# Shaping an antibody Fv against an ENTH domain-containing protein

A tryptophan on a helix lay at the heart of the modelled binding site on the target, an ENTH domain-containing protein from Rotaria. All structures and outcomes here came from computation, and none from experiment.

Target sequence: MSVNKNRSSTVYLNQLITNIPLRQKIADQNDRDKFEWNQWQSATKAINNVEVSPKEKHVRNLILGTFRLEGSRLFWSMMIRINIESHPVIGWKFCYIIHRLLRDGHKNVGLN

Starting Fv: VH: QVQLTESGPGLVAPSQSLSITCTVSGFSLTNFDVHWVRQPPGKGLEWLVVIQLLGGKYYNSALKSRLSISKDNSKSQVFLKMNSLQTDDTAMYYCARMFPLPYWGQGTTLTVSS VL: DIELTQSPATLSVTPGDSVSLSCRASQSVGQNLHWYQQKSHESPRLLIKYATSLMSGIPSRFSGSGSGTDFTLSINSVETEDFGMYFCQQDKSYVVTFGGGTKLEIK

The two are predicted to dock like this:
Amino acid sequence: MSVNKNRSSTVYLNQLITNIPLRQKIADQNDRDKFEWNQWQSATKAINNVEVSPKEKHVRNLILGTFRLEGSRLFWSMMIRINIESHPVIGWKFCYIIHRLLRDGHKNVGLN
Amino acid sequence: QVQLTESGPGLVAPSQSLSITCTVSGFSLTNFDVHWVRQPPGKGLEWLVVIQLLGGKYYNSALKSRLSISKDNSKSQVFLKMNSLQTDDTAMYYCARMFPLPYWGQGTTLTVSS
Amino acid sequence: DIELTQSPATLSVTPGDSVSLSCRASQSVGQNLHWYQQKSHESPRLLIKYATSLMSGIPSRFSGSGSGTDFTLSINSVETEDFGMYFCQQDKSYVVTFGGGTKLEIK
């Protein structure tokens, strides 16, 4: 697995986050619940026992989540609910996702 | 629409075993954890056990020797068993999906009495 | 297992009073601390998740604060519908625990 050190991926993700309407971001407590549900959907679809690589759309959504929360606390809350020790394929996908979050995610991912 | 419904025996004699079933709808057990929580009359909530989407199981350490949990994903059912019942096991028993959005069943009452 | 100690056990108040309920964890749970309300003969209802995030549909008079081991649920100007039991709950790791509860009752 090759690590891409391209800073433009981080800049692109930041631009996507900053385009979220401020009014929607501040005013809608339901949006926080929907965000967590959407993160959970991507986590369970990216980390499963099917022998294919995680779809990039789910990986990217998890990366975006670290920018919204400025860290990885939700990701770790989700991981304790997936028994990552249950199957080697699940373990491999978990390691792959962690690698991607450390490479492409918010700077605080390594501090959590 | 998400629902959880508990069903159990209602009344059980001491030393026997409890078996209760949680039937879920509006979500798949392959995608969410289900928890069991009990509440003795007039007392607080006591978490019992979780069965995770991929089958992982974690138990309240004080009750672990008496509890077992299983599920049938195709029937949307979670099964709780508790052995060696005593009168202080009398409680309301709930099943719940606690993450990411919380949904609780209405509960089923177990009375342990001679 | 992480023990949660709630205090006081009972609060007797008049509608309109403001109150604070305490939850202390035996070890750090970060922000993985949640607050439930339970009225007589009902299932618990989640009020606040992750210490401070108010659930949709919960009145703004409810607020949560704290992190680590010390947490507070505050109710500004208690209304008659607020009487009942309040529980804190942690899920920092695989095992879940609840506090013993605080009963909010009319004076």
């Amino acid at each position: 697995m090759s690590v891409n050190k391209n800073r433009s991926s981080t800049v692109y993700l930041n631009q996507l986050i900053t385009n979220i309407p401020l009014r929607q971001k501040i005013a809608d407590q339901n949006d926080r619940d929907k965000f967590e549900w959407n993160q959970w959907q991507s986590a369970t679809k990216a980390i499963n026992n099917v022998e294919v690589s995680p779809k990039e759309k789910h990986v990217r959504n998890l990366i975006l989540g670290t920018f919204r929360l400025e860290g990885s606390r939700l990701f770790w809350s989700m991981m304790i609910r997936i028994n990552i020790e249950s199957h080697p394929v699940i373990g491999w996908k978990f390691c792959y996702i962690i690698h991607r979050l450390l490479r492409d995610g918010h700077k605080n991912v390594g501090l959590n | 629409q998400v629902q959880l419904t508990e069903s159990g025996p209602g009344l059980v004699a001491p030393s026997q075993s409890l078996s209760i079933t949680c039937t879920v709808s509006g979500f798949s057990l392959t995608n969410f954890d289900v928890h069991w929580v009990r509440q003795p009359p007039g007392k607080g909530l006591e978490w019992l056990v979780v069965i995770q989407l991929l089958g992982g199981k974690y138990y309240n350490s004080a009750l672990k020797s008496r509890l077992s949990i299983s599920k049938d994903n195709s029937k949307s059912q979670v099964f709780l068993k508790m052995n060696s019942l005593q009168t202080d096991d009398t409680a309301m028993y709930y099943c719940a999906r606690m993450f990411p959005l919380p949904y609780w069943g209405q509960g089923t009452t177990l009375t342990v009495s001679s | 297992d992480i023990e949660l100690t709630q205090s006081p056990a009972t609060l007797s108040v008049t509608p309109g009073d403001s109150v604070s309920l305490s939850c202390r964890a035996s070890q750090s749970v970060g922000q993985n601390l949640h607050w439930y309300q339970q009225k007589s003969h009902e299932s618990p209802r989640l009020l606040i998740k992750y210490a401070t995030s108010l659930m949709s549909g919960i009145p703004s008079r409810f607020s949560g604060s704290g992190s680590g081991t010390d947490f507070t649920l505050s109710i500004n100007s208690v209304e008659t519908e607020d009487f009942g039991m309040y529980f804190c709950q942690q899920d920092k790791s695989y095992v879940v625990t609840f506090g013993g509860g605080t009963k909010l009752e009319i004076k």

Numbering is sequential along each chain. Binder residues are marked VH or VL, and unmarked residues belong to the target.

In the starting model, side chains from all three VH loops gathered around that tryptophan, W40. Nearby, VL K49 formed salt bridges with D33 and E36, and VL D91 formed one with R81.

## Trial 1: VL Q31→S and VL Y94→P

The replacements VL Q31→S in CDR-L1 and VL Y94→P in CDR-L3 ranked better than the starting design, and both were carried forward. VL position 31 only grazed R73 with either side chain. The proline gave up most of the tyrosine's packing against I80, and VH F99 lost contact with L74. These contacts did not explain the gain.

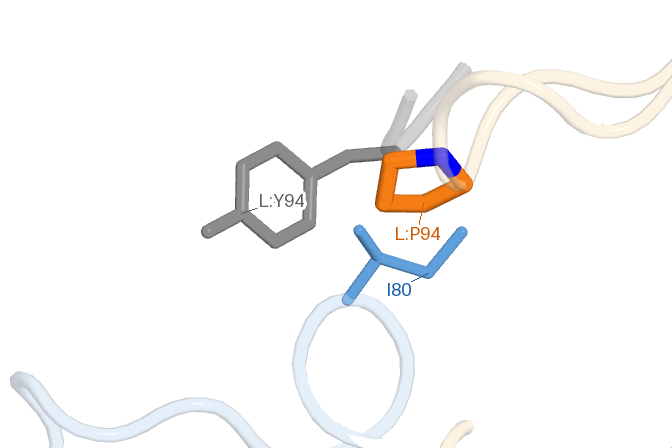
VL Y94→P beside target I80, with the old side chain gray, the new one orange and the target blue. Only one of the repeated predictions is pictured each time, with dashes for its possible hydrogen bonds; only those that persist from model to model count as bonds in the text.

## Trial 2: VL S56→D

With VL S56→D in CDR-L2, the modelled interface deteriorated. The serine had hydrogen-bonded to N30 and D33, whereas the aspartate only rested against N30. Placing a negative charge near the acidic D33 probably carried a cost.

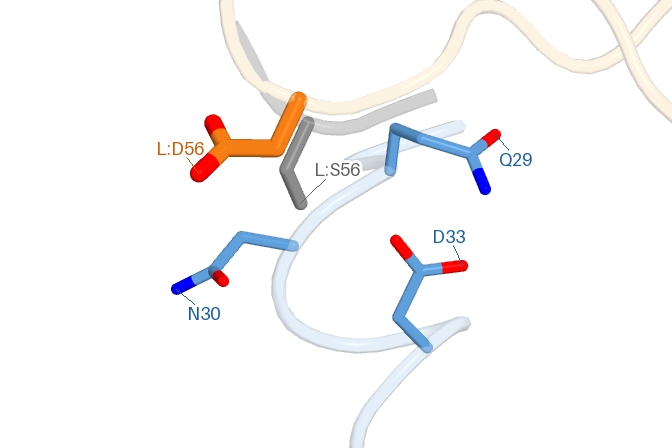
VL S56→D with target Q29, N30 and D33.

## Trial 3: VH Y58→F and VL K92→Y

Combining VH Y58→F in CDR-H2 with VL K92→Y in CDR-L3 ranked far worse than the best design so far. Before and after, VH position 58 had no stable target contact and VL position 92 merely brushed I80. Elsewhere, VH F99 regained L74 and VL S56 lost its hydrogen bond to D33. Such small shifts left the large drop unexplained.

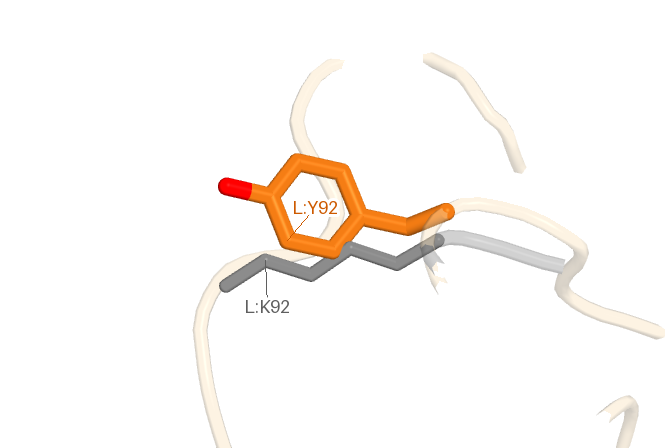
VL K92→Y, with no target residue near enough to be drawn.

## Trial 4: VH L53→Y and VL S31→Q

VH L53→Y in CDR-H2, together with the reversion VL S31→Q, was computed to be unfavorable. The tyrosine kept the leucine's packing against W40 and T44, reached I82 and hydrogen-bonded to the backbone of I47. The glutamine turned a glancing contact with R73 into a hydrogen bond. The added contacts may not have repaid the cost of accommodating a bulkier ring or burying polar groups.

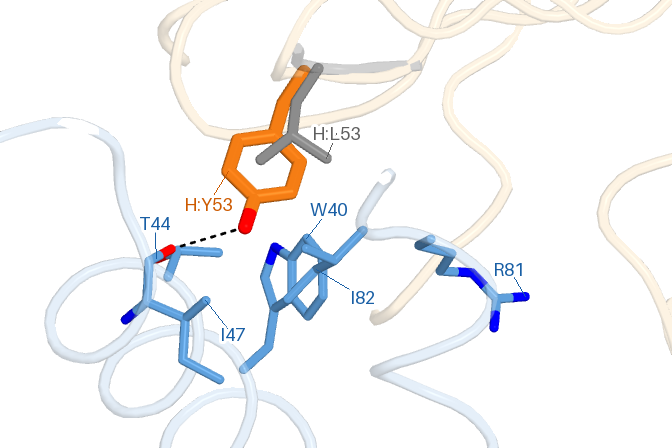
VH L53→Y among target W40, T44, I47, R81 and I82.

## Trial 5: VH D33→N

The modelled interface improved with VH D33→N in CDR-H1, and the replacement was kept. The aspartate had lain against R81 without a salt bridge, while the asparagine hydrogen-bonded to that residue's backbone. An amide can donate a hydrogen bond to a backbone carbonyl and a carboxylate cannot, which plausibly explained the gain. VH Q52 also gained a bond to the backbone of N83, and VH F99 and VH P100 settled against E36, although VL S56 lost its bond to target D33.

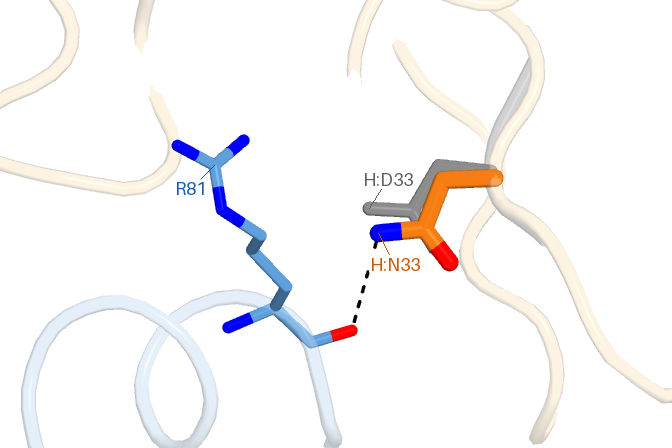
VH D33→N next to target R81.

## Trial 6: VH F32→P and VH G56→V

The pair VH F32→P in CDR-H1 and VH G56→V in CDR-H2 ranked far worse. The phenylalanine had packed against W37 and W40, and the glycine had been just within reach of N83. The variant could not be placed reliably on the target, so its contacts were unknown. Lost aromatic packing or distorted loop backbones could have been responsible.

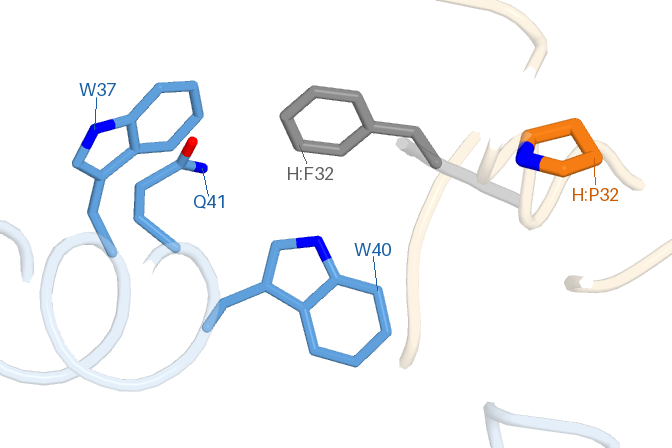
VH F32→P, laid onto the earlier design's pose, with target W37, W40 and Q41.

## Trial 7: VH F32→L and VH N33→F

The adjacent CDR-H1 replacements VH F32→L and VH N33→F were computed to be strongly unfavorable. They removed both the ring that met W37 and W40 and the amide that bonded to the R81 backbone. Again no trustworthy binding geometry emerged, and either loss might have been decisive.

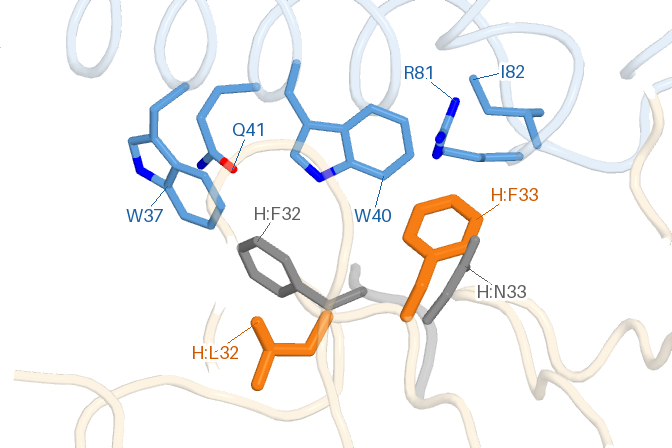
VH F32→L and VH N33→F with target W37, W40, Q41, R81 and I82.

## Trial 8: VL Y50→V and VL P94→S

A design carrying VL Y50→V in CDR-L2 and VL P94→S in CDR-L3 ranked worse. The tyrosine had packed against E36 and hydrogen-bonded to it, but the shorter valine made no lasting contact. VH F99 and VH P100 also lost E36, and VH L101 lost W37. The serine traded the proline's packing on I80 for a bond to its backbone, which apparently did not compensate.

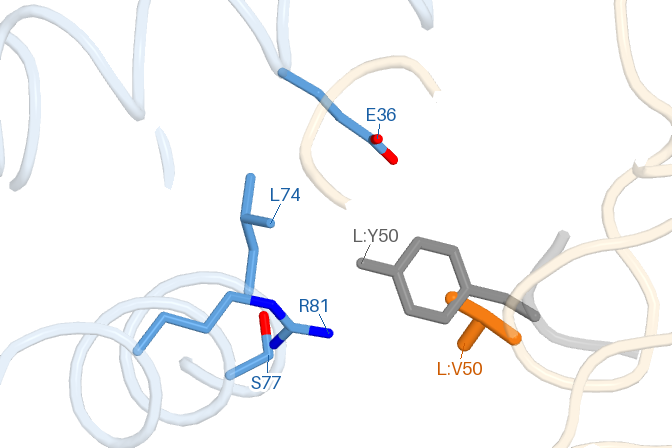
VL Y50→V with target E36, L74, S77 and R81.

## Trial 9: VH R97→Y and VL S56→P

After VH R97→Y in CDR-H3 and VL S56→P in CDR-L2, the modelled interface deteriorated sharply. Both positions went from marginal contact to packing, the tyrosine against W37 and the proline against Q29 and N30. However, VH F99 no longer met E36, VL Y50 lost its hydrogen bond to E36, and VH L101 came away from W37. The local gains seemed to come at the expense of the central fit.

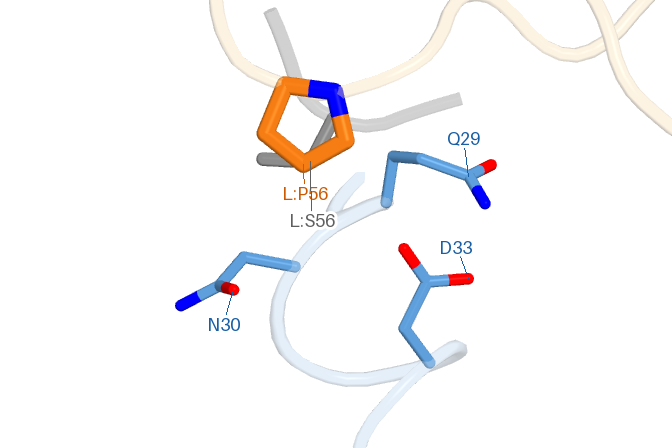
VL S56→P near target Q29, N30 and D33.

## Trial 10: VH P100→Y and VL Y50→N

Together, VH P100→Y in CDR-H3 and VL Y50→N in CDR-L2 ranked far worse. The proline had nestled against E36, W37 and W40. Of these, the larger tyrosine kept only W40, while adding M78. The asparagine lost the hold that VL Y50 had on E36, and contacts from VH F99 to E36 and VH L101 to D33 also disappeared. A looser fit along this helix was the likely cause.

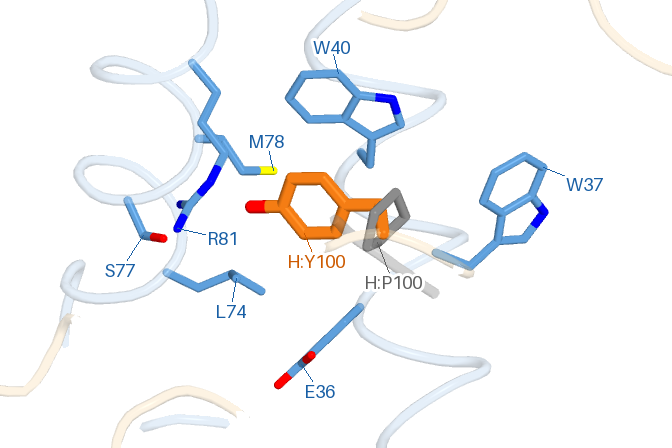
VH P100→Y among target E36, W37, W40, L74, S77, M78 and R81.

## Trial 11: VH L101→R and VL M55→Q

VH L101→R in CDR-H3 and VL M55→Q in CDR-L2 were computed to be favorable, and both joined the best design so far. The arginine kept the leucine's contact with W37 but not with D33, and VL position 55 stayed at the fringe of Q29 and D33. A positive charge may have suited the acidic surroundings, but no new salt bridge appeared, and neither replacement was tested alone.

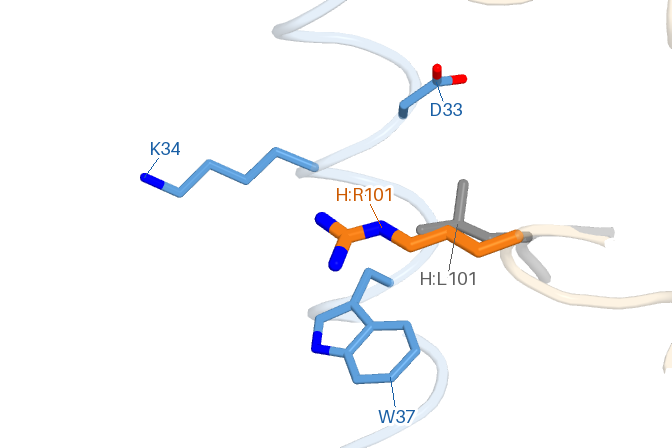
VH L101→R with target D33, K34 and W37.

## Trial 12: VL S56→A and VL S93→R

The ranking was essentially unchanged by VL S56→A in CDR-L2 and VL S93→R in CDR-L3, so neither was kept. The alanine gave up the serine's hydrogen bond to N30, VL position 93 still only skimmed I80, and VH P100 lost contact with E36. The bond to N30 appeared to contribute little.

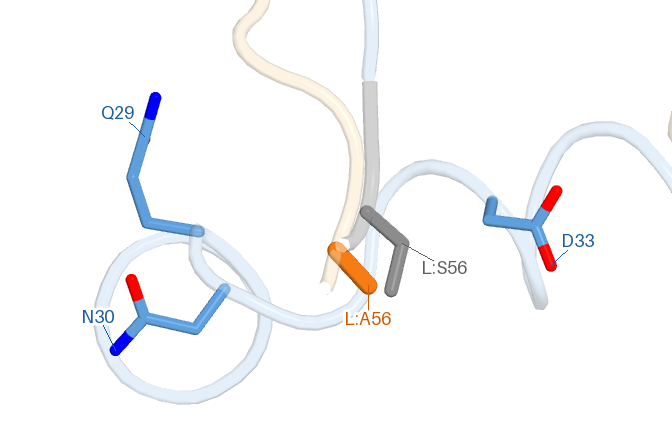
VL S56→A with target Q29, N30 and D33.

## Trial 13: VL L54→E and VL S56→A

Two CDR-L2 replacements, VL L54→E and VL S56→A, ranked about level with the best design so far and were not retained. The glutamate exchanged the leucine's packing against Q29 for a salt bridge with K25, and the bond to N30 was again lost. Water competes for exposed charges, which may explain why the bridge brought no net benefit.

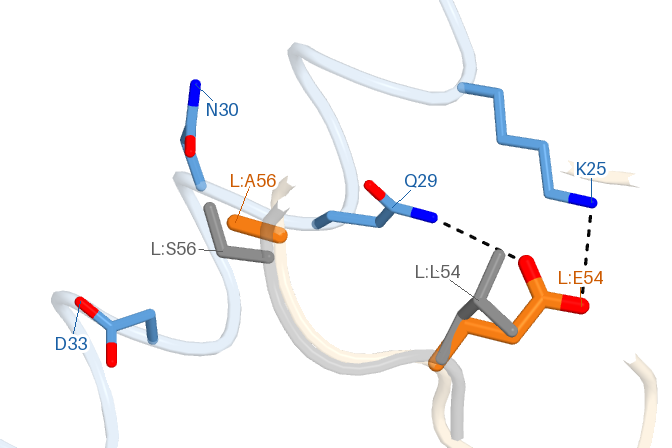
VL L54→E and VL S56→A with target K25, Q29, N30 and D33.

## Trial 14: VL Y50→G and VL S56→D

The modelled interface deteriorated with VL Y50→G and VL S56→D in CDR-L2. Glycine could not replace the tyrosine's hydrogen bonds to E36 and S77, and the aspartate touched N30 without the serine's bond. VH F99 and VH P100 lost E36, and VL K49 lost its salt bridge to D33, although VL S53 gained a hydrogen bond to R32. Both the missing ring and the added negative charge could have contributed.

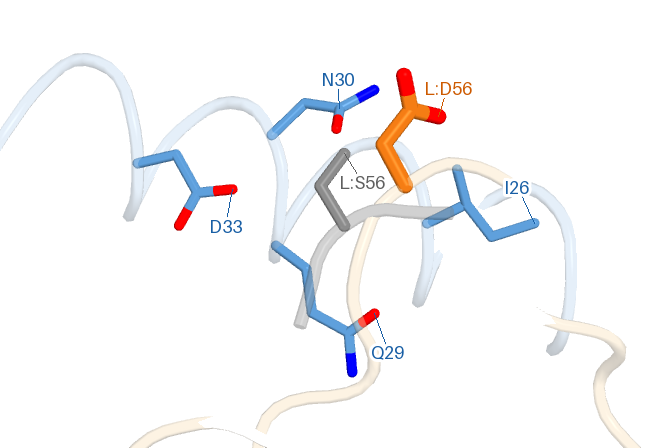
VL S56→D with target I26, Q29, N30 and D33.

## Trial 15: VL S56→A

On its own, VL S56→A was computed to be roughly neutral and was not kept. The hydrogen bond to N30 gave way to faint contact with Q29 and N30. Since that bond seemed dispensable, the earlier penalty for aspartate more likely reflected its charge.

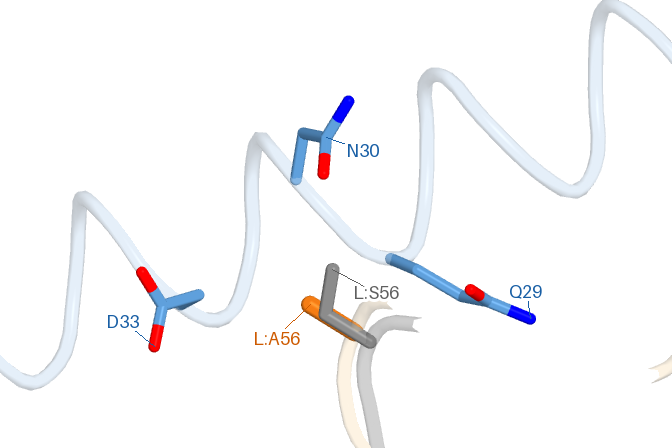
VL S56→A beside target Q29, N30 and D33.

## The final design and what the target favors

The overall best design came from trial 11. It carried VH D33→N, VH L101→R, VL Q31→S, VL M55→Q and VL Y94→P, ranked far better than the start, and had a confidently predicted interface.

Final Fv: VH: QVQLTESGPGLVAPSQSLSITCTVSGFSLTNFNVHWVRQPPGKGLEWLVVIQLLGGKYYNSALKSRLSISKDNSKSQVFLKMNSLQTDDTAMYYCARMFPRPYWGQGTTLTVSS VL: DIELTQSPATLSVTPGDSVSLSCRASQSVGSNLHWYQQKSHESPRLLIKYATSLQSGIPSRFSGSGSGTDFTLSINSVETEDFGMYFCQQDKSPVVTFGGGTKLEIK

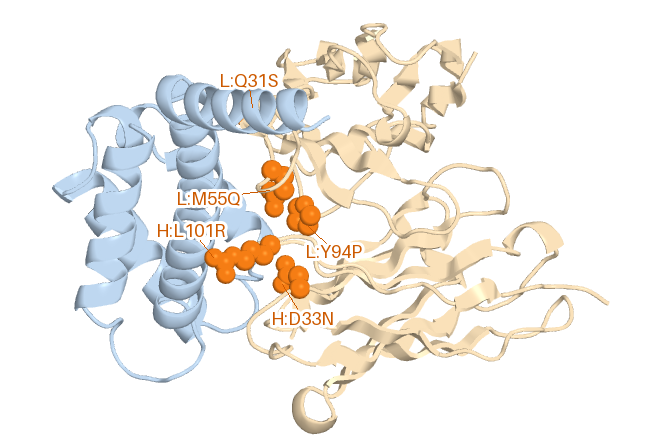
The final complex, with the target pale blue, the binder pale orange and side chains that differ from the start as orange spheres.

The predictions favored a close nonpolar fit around W37 and W40, supplied by aromatic VH F32 and VH F99, compact VH P100 and aliphatic VH L53. Along the backbone from I80 to N83, they favored neutral amides, VH N33 and VH Q52, with the former the only gain isolated by a single replacement. The acidic D33 and E36 were met by positive VL K49, with the ring and hydroxyl of VL Y50 beside E36, while negative VL D91 paired with R81.

The predictions tolerated serine or alanine at VL position 56 but disfavored aspartate. They also disfavored every design that replaced VH F32, VH L53, VH R97, VH P100 or VL Y50, although each of those designs carried a second replacement. Preserving the fit around E36, W37 and W40 appeared to count for more than adding contacts at the rim.